# Side-chain changes in a minibinder against a MarR family regulator

The starting design was a 67-residue helical minibinder, modelled against a MarR family transcriptional regulator from Actinomycetes.

Target sequence: MTGAPSDPPTDPAARPAGPPTDPAGESLAELFWAVARRLRHQSRRTLEPWDVNPGHARALAVLTRHGAMRLSALAEHLHIAPRSTTEVVDGLEERGLVARRPDPADRRATLVEPTDEGTRVGAAIRTARAAEAERFFGHLSPTDHADLTRILRTLRD

Starting binder: SSEENRKYVEALDEALEEKDLEKFAAIYASYFKYLKENGLLTEETFEALFYYLNKADEVEEELKKQQ

Predicted starting complex, target first:
Amino acid sequence: MTGAPSDPPTDPAARPAGPPTDPAGESLAELFWAVARRLRHQSRRTLEPWDVNPGHARALAVLTRHGAMRLSALAEHLHIAPRSTTEVVDGLEERGLVARRPDPADRRATLVEPTDEGTRVGAAIRTARAAEAERFFGHLSPTDHADLTRILRTLRD
Amino acid sequence: SSEENRKYVEALDEALEEKDLEKFAAIYASYFKYLKENGLLTEETFEALFYYLNKADEVEEELKKQQ
């Protein structure tokens, strides 16, 4: 399972005299995944006031930035499956944050667009996520922040 | 390409529908490798990767409730 830490050693009584394995790279990897899981968890908690999940929030952000678009275009922006995109849009529509309407250029096609409430909620979410990101990384000195950014870019490439 | 990306995300979606977390993990690793090797690790594709991890967490929680 990606994103989860490795299982601990099973039976301490079965261990040899010293620890069997404890490589430094494994410890760094465990720290990395712990931080990543915490960040994902906090992102979900930040969204609780609006009763949306991160997928809902991301789709809403795309729609408020780009305007009305077809479901297929939204799936391309989100890089997720068409069925997943439909599920996300259904959830947003149930919450009154987006609406479907016929495409005036082709009445057989359906456009998805934010409602007025969707636009207001999208802006509020952007502000809340920016504030949470600031708090999450805000304990780092400017030097540590720059170093971490450089290191993460290196690992991304 | 757009078509290759779609194949990966549909396979991830299918593994989650089946609640098969081992299959999901294997496909996820392949998708991440594909994105990295092709210079496609962007903000948008990272968000897609996080979307699928969140869905997998939900499936895992469902399976734990069945115990």
């Amino acid at each position: 399972m990606t994103g989860a830490p490795s299982d601990p050693p099973t039976d301490p009584a079965a261990r040899p005299a010293g620890p069997p394995t404890d490589p430094a790279g494994e410890s760094l990897a465990e720290l990395f995944w712990a931080v990543a899981r915490r960040l994902r968890h906090q992102s979900r908690r930040t969204l609780e006031p609006w009763d949306v999940n991160p997928g809902h929030a991301r789709a809403l952000a795309v729609l408020t930035r780009h305007g009305a678009m077809r479901l297929s275009a939204l799936a391309e922006h989100l890089h997720i499956a068409p069925r997943s995109t439909t599920e996300v849009v259904d959830g947003l529509e149930e919450r009154g944050l987006v609406a479907r309407r016929p495409d005036p250029a082709d009445r057989r096609a359906t456009l998805v667009e934010p409602t007025d409430e969707g636009t207001r909620v999208g802006a509020a979410i952007r502000t809340a996520r920016a504030a949470e990101a600031e708090r999450f990384f805000g304990h780092l000195s400017p030097t540590d922040h720059a170093d971490l950014t450089r290191i993460l870019r290196t690992l991304r490439d | 390409s757009s078509e290759e990306n779609r194949k990966y995300v549909e396979a991830l979606d299918e593994a989650l529908e089946e609640k098969d977390l081992e299959k999901f993990a294997a496909i996820y690793a392949s998708y991440f490798k594909y994105l990295k090797e092709n210079g496609l690790l962007t903000e948008e594709t990272f968000e897609a990767l996080f979307y699928y991890l969140n869905k997998a967490d939900e499936v895992e929680e469902e399976l734990k409730k069945q115990q």

All structures and binding outcomes here were predicted by computer, and none was measured.

Binder helix 1 lay against the target's His79–Ala81 loop and the helix beginning at Pro82. Binder helix 3 met the same loop with Thr45, Ala48, Tyr51 and Tyr52, and also reached target Arg40, Arg44 and Arg58. Each round began from the parent sequence, meaning the best design up to that point.

## Helix 3, from target Arg40 to Ile80

Round 1 made the change F50I in helix 3, where binder Phe50 had rested against target Arg40. Computed binding went up, and F50I entered the parent sequence. Ile50 leaned on the same arginine. A smaller, branched hydrocarbon may have fitted there more easily, though the contacts alone did not explain the gain.

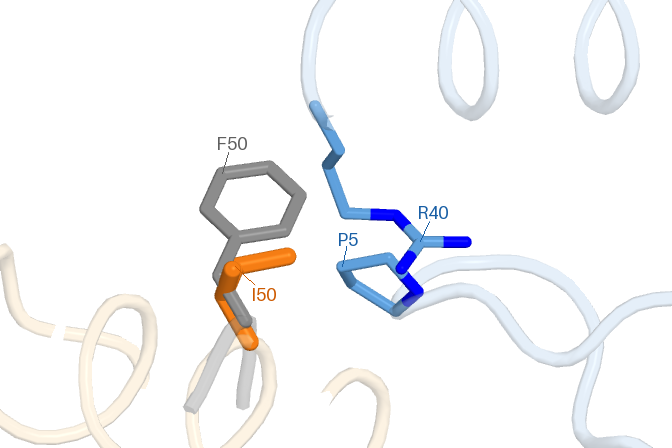
F50I near target Pro5 and Arg40, with the old side chain in gray, the new one in orange and target residues in blue. Only one of the repeated predictions is pictured each time, with dashes for its possible hydrogen bonds; the text follows the consensus of the predictions, so the two can differ.

Round 2 combined A25V and I50D. Binder Ala25, in helix 2, had no lasting target contact, while Ile50 lay against target Arg40. The pair was predicted to weaken binding and was dropped. Asp50 formed a salt bridge with Arg40, and the binder shifted. An ion pair may have been a poor substitute for nonpolar packing here, but Val25, a weaker helix former than alanine, could also have been responsible.

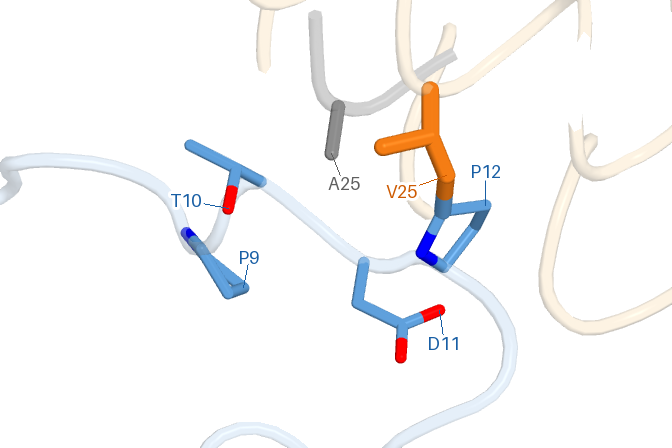
A25V, shown with target Pro9, Thr10, Asp11 and Pro12.

In round 3, Y51V replaced a binder tyrosine that sat among target Gly55, Ile80, Ser84 and Val88. Computed binding fell sharply, so the parent sequence kept Tyr51. The model could no longer place the binder reliably, leaving no new contacts to interpret. Valine was probably too short to span the surface that the ring had covered.

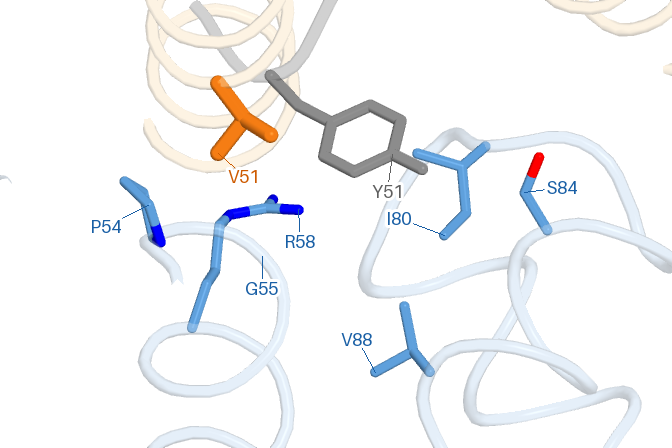
Y51V, shown with target residues including Gly55, Ile80, Ser84 and Val88.

## The target's His79 loop and the helix after it

Round 4 paired E17R with A48G. Binder Glu17 had lain along target Arg83 and formed a salt bridge with it, but was also near the negative target Glu87. Binder Ala48 had touched target His79. The calculation strongly favored the pair, and both changes were carried forward.

Arg17 reversed the charge arrangement, pairing with Glu87 while still lying against the now like-charged Arg83. Gly48 only grazed target Arg58 and Leu78–Ile80. Binder Glu14 gained a salt bridge to Arg83, and binder Tyr52 a hydrogen bond to target Ser84. The new charge pairing, the extra room beside the loop, or both may have helped.

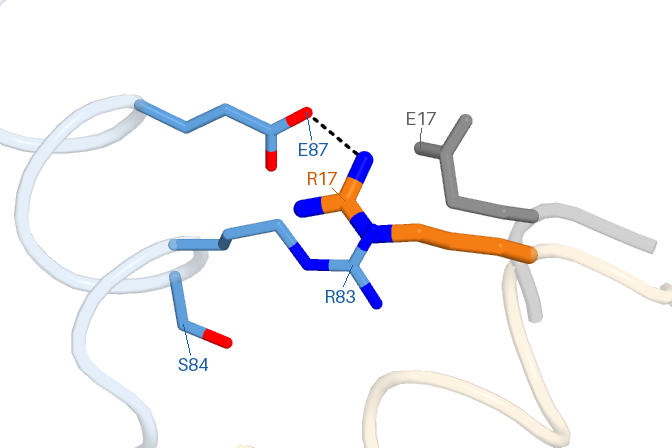
E17R beside target Arg83, Ser84 and Glu87.

E10I and K55R came together in round 5. Binder Glu10 had rested on target Pro82, and binder Lys55 by then only brushed target Glu87. The changes were predicted to strengthen binding, and both joined the parent sequence. Ile10 stayed on Pro82, and Arg55 donated a hydrogen bond to target Ser84. The binder moved, and its Asp13 and Glu14 lost their salt bridges to target Arg83. A nonpolar partner for the proline ring or arginine's longer reach could have outweighed those losses, but the two were not tested separately.

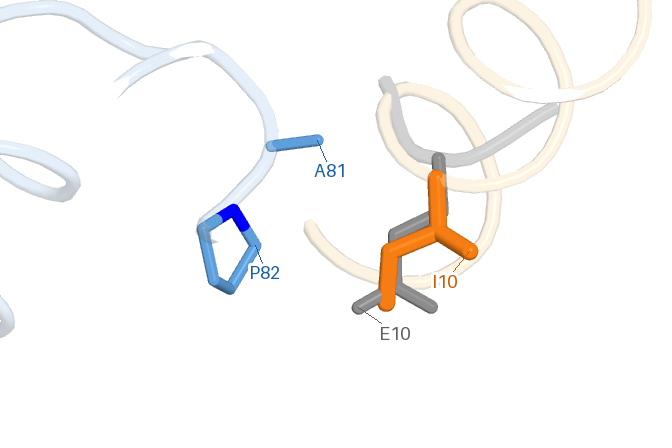
E10I beside target Ala81 and Pro82.

## The target's arginines at 40, 44 and 83

Round 6 tested N54D, at a binder asparagine that hydrogen-bonded to target Arg40 and Arg44. Computed binding was essentially unchanged, and Asn54 stayed. Asp54 formed salt bridges with both arginines, but the binder shifted and its Asp57 lost the bridge to Arg44. The added charge may simply have redistributed interactions with partners that were already engaged.

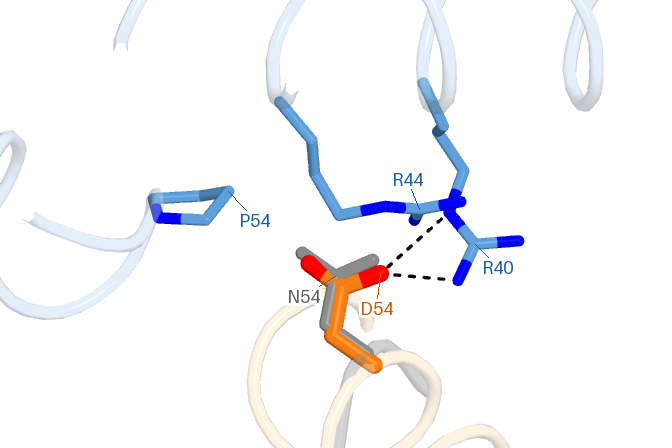
N54D with target Arg40, Arg44 and Pro54.

Round 7 made R17E and A29M. Binder Arg17 had lain against target Arg83 and paired with target Glu87, whereas Ala29 in binder helix 2 had no regular target partner. By the model, this variant was less likely to bind, and it was set aside. In an altered pose, binder Glu17 and Asp13 both bridged to Arg83, but Glu17 again sat near Glu87. That repulsion was a plausible cause, consistent with round 4, although an effect of Met29 could not be excluded.

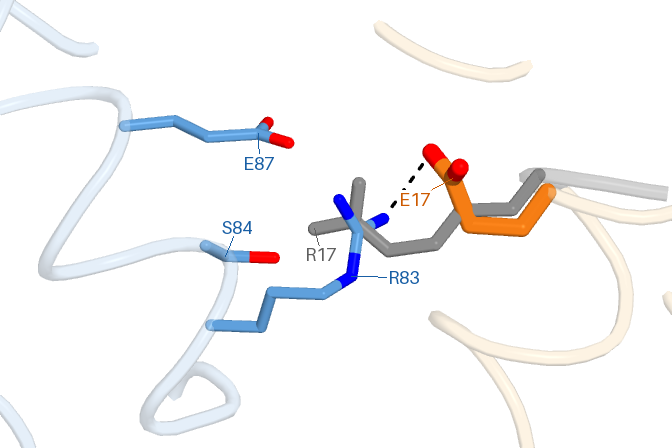
R17E with target Arg83, Ser84 and Glu87.

## Around target His79 and Ile80

In round 8, T45Y replaced the binder threonine that touched target His79. The change was predicted to be harmless but brought no clear gain, and it was not kept. Tyr45 met the same histidine as the binder resettled. The larger ring found no additional partner, which may be why it made so little difference.

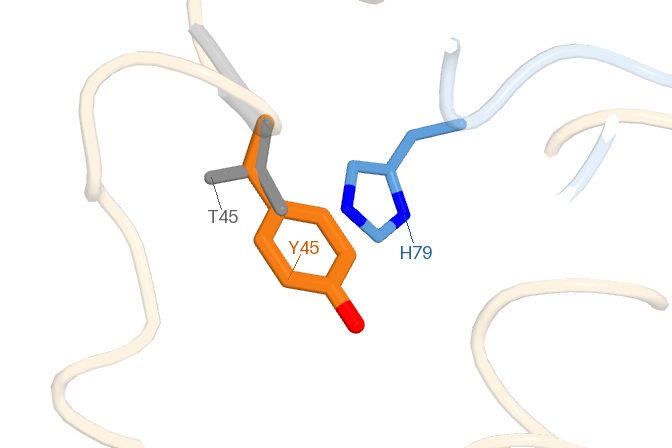
T45Y next to target His79.

Round 9 used Y51F to remove the hydroxyl from the binder ring lying among target Gly55, Ile80, Ser84 and Val88. The calculation had no real preference, so Tyr51 remained. Despite a shift in pose, Phe51 touched all the same residues. Set beside the valine result, this suggested that the aromatic ring mattered much more than its hydroxyl.

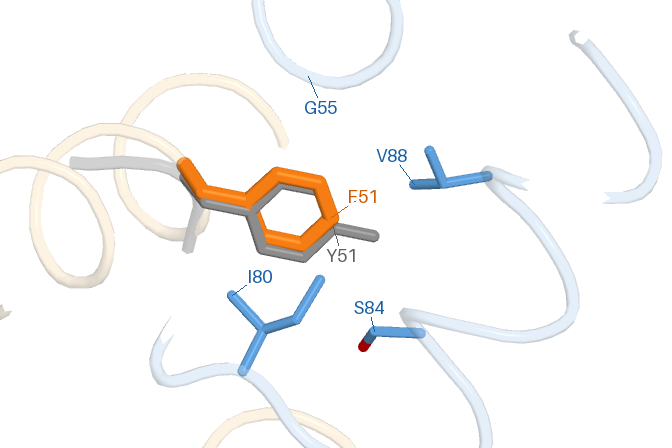
Y51F among target Gly55, Ile80, Ser84 and Val88.

## Binder helix 2 and the contact with target Pro82

Round 10 introduced L21I in helix 2, where binder Leu21 had no persistent contact with the target. Computed binding held about level, and the parent sequence stood. Ile21 likewise found no target partner, which fitted the neutral result. Elsewhere, the bridge from binder Asp57 to target Arg44 disappeared at no evident cost.

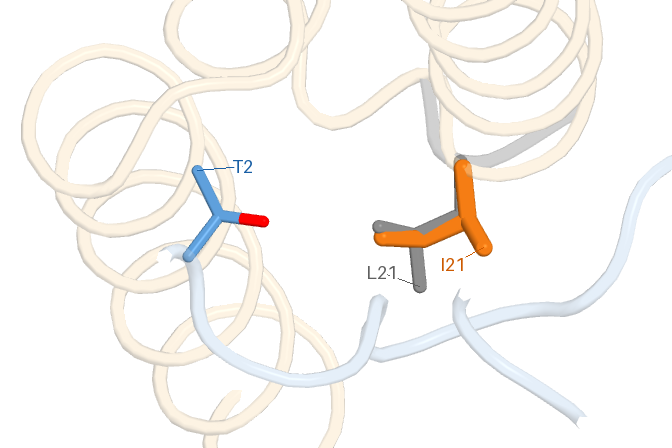
L21I, shown with target Thr2.

Round 11 brought in I10R and F32R. Binder Ile10 had covered target Pro82, and binder Phe32 had made no consistent target contact. The pair was disfavored by the calculation and discarded. The binder moved, with Arg10 still on Pro82 and Arg32 not engaging the target. Like the original glutamate, arginine may have suited the proline less well than isoleucine did. Alternatively, a charge in place of Phe32 may have disturbed the binder's own packing.

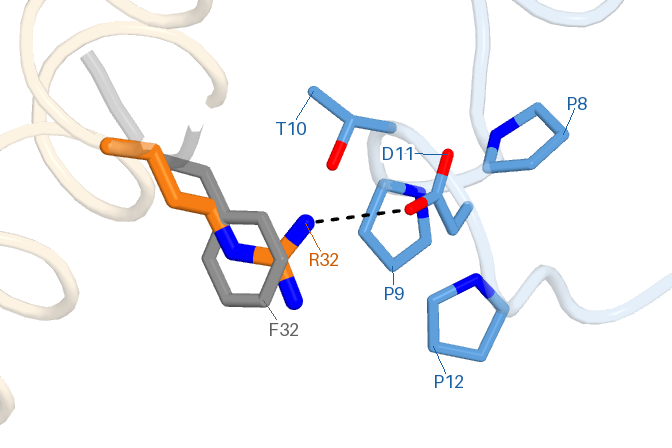
F32R, shown with the target stretch from Pro8 to Pro12.

## Helix 3 and the target's Arg40–Arg44 patch

Round 12 combined Y51L and D57L. Binder Tyr51 had occupied its site among target Gly55, Ile80, Ser84 and Val88, and binder Asp57 had bridged to target Arg40 and Arg44. Together the changes were predicted to weaken binding greatly, and neither was retained.

Leu51 touched target Pro54, Gly55, Arg58 and Ile80 but no longer Ser84 or Val88, while Leu57 merely rested against Arg40. The repositioned binder made new contacts with target His77, His79 and Ser84, but lost the hydrogen bonds from its Glu44 backbone to Arg58 and from its Tyr52 to Ser84. Losing the ring and losing the charge could each have contributed.

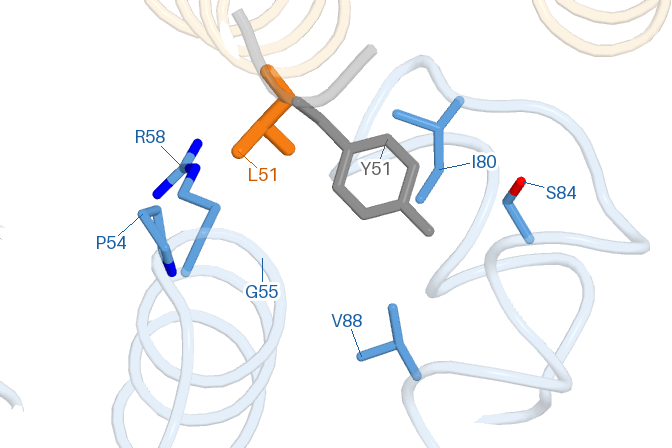
Y51L with target Pro54, Gly55, Arg58, Ile80, Ser84 and Val88.

In round 13, K36R accompanied N54D. Binder Lys36 had no stable target contact in this parent sequence, and binder Asn54 hydrogen-bonded to target Arg40 and Arg44. Predicted binding hardly moved, and the pair was not adopted. Arg36 found no partner, and in the shifted pose Asp54 bridged only to Arg40 while binder Asp57 lost Arg44. As in round 6, an extra acid seemed to offer nothing beyond the neutral amide.

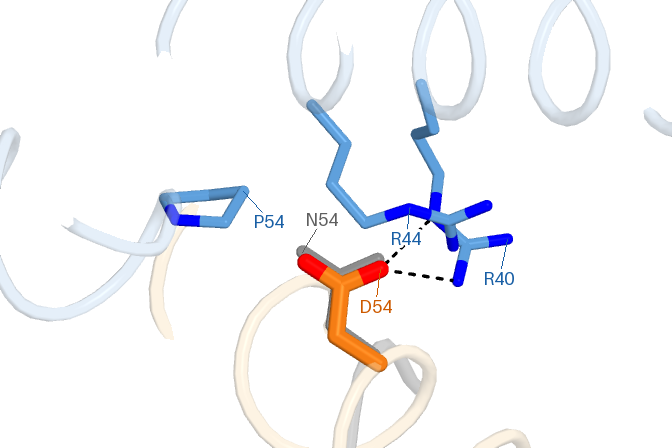
N54D, shown near target Arg40, Arg44 and Pro54.

Round 14 made D57F alone, replacing the binder aspartate paired with target Arg40 and Arg44. Computed binding went down, so Asp57 was kept. Phe57 lay against Arg40. As the binder moved, its Glu58 picked up Arg44 and its Lys36 hydrogen-bonded to the backbone of target Asp157. These contacts apparently did not make up for the missing carboxylate, a reading that also fitted the leucine in round 12.

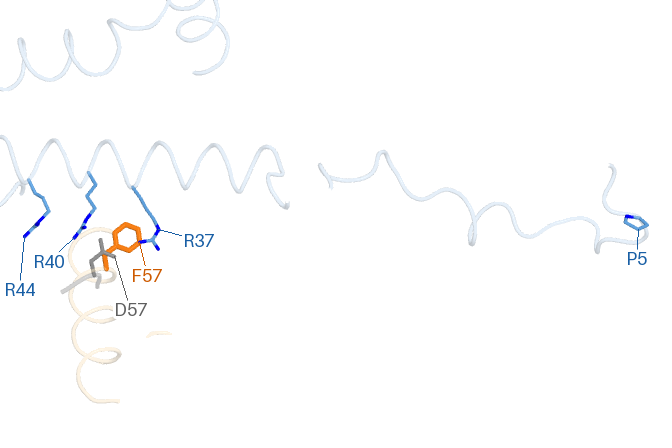
D57F with target Pro5, Arg37, Arg40 and Arg44.

## Target Ser84 and the target's N-terminus

Round 15 lengthened an acidic side chain with D13E. Binder Asp13 had touched target Ala81 and hydrogen-bonded to target Ser84. The change was predicted to be harmful and was left out. Glu13 kept the hydrogen bond and lay against Ser84, but left Ala81 and approached the like-charged target Glu87. The pose changed, adding a bridge from binder Glu60 to target Arg37, while binder Asn54 and Arg55 lost their hydrogen bonds to target Arg40 and Ser84, respectively. The extra methylene probably pushed the charge too far into a crowded polar site.

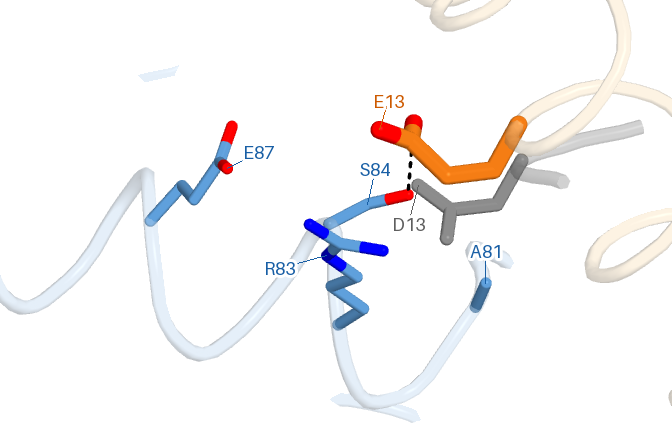
D13E beside target Ala81, Arg83, Ser84 and Glu87.

Round 16 made Y28S and F32Y, at aromatic residues of binder helix 2 that had no sustained target contact. The calculation rated the variant about equal to the parent sequence, which was retained. Ser28 had no target partner, and Tyr32 only skimmed target Met1–Gly3. With the binder shifted, its Phe46 met target Ala4 and its Asn54 lost the hydrogen bond to target Arg40. Light contacts with a probably flexible terminus seemed to add little.

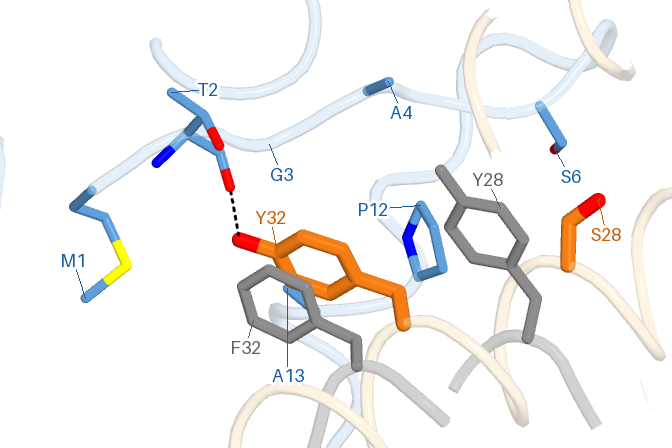
F32Y and Y28S, shown with target residues including Met1, Thr2, Gly3 and Ala4.

## The whole interface

The best design was the parent sequence established in round 5, carrying E10I, E17R, A48G, F50I and K55R. By the model, it was far more likely to bind than the starting design, and its interface was predicted with confidence.

Final binder: SSEENRKYVIALDEALREKDLEKFAAIYASYFKYLKENGLLTEETFEGLIYYLNRADEVEEELKKQQ

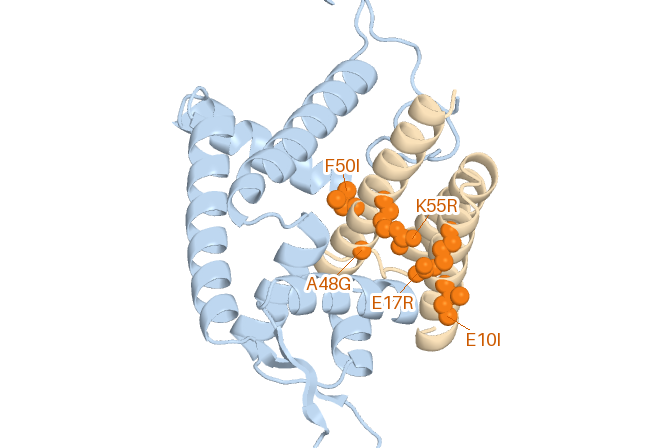
The final complex, with the target in pale blue, the binder in pale orange and side chains that differ from the start as orange spheres.

The predictions favored an aromatic ring at binder position 51, either tyrosine or phenylalanine, against target Gly55, Ile80, Ser84 and Val88. They also favored a short acid at binder position 13 beside target Ser84, and an acid at position 57 facing target Arg40 and Arg44. Asparagine and aspartate served about equally at position 54, and isoleucine was preferred to phenylalanine at position 50.

From paired changes, and so with less certainty about each, the calculation favored nonpolar Ile10 on target Pro82, positive Arg17 near target Glu87, tiny Gly48 beside the target's His79 loop, and Arg55 joining binder Tyr52 in hydrogen bonding to target Ser84.

The predictions argued against a smaller aliphatic residue at binder position 51, a hydrophobic one at 57 and a longer acid at 13. Variants with an acid at 17 or 50 were also disfavored despite forming salt bridges, so on this arginine-rich surface a new ion pair was not enough to raise computed binding.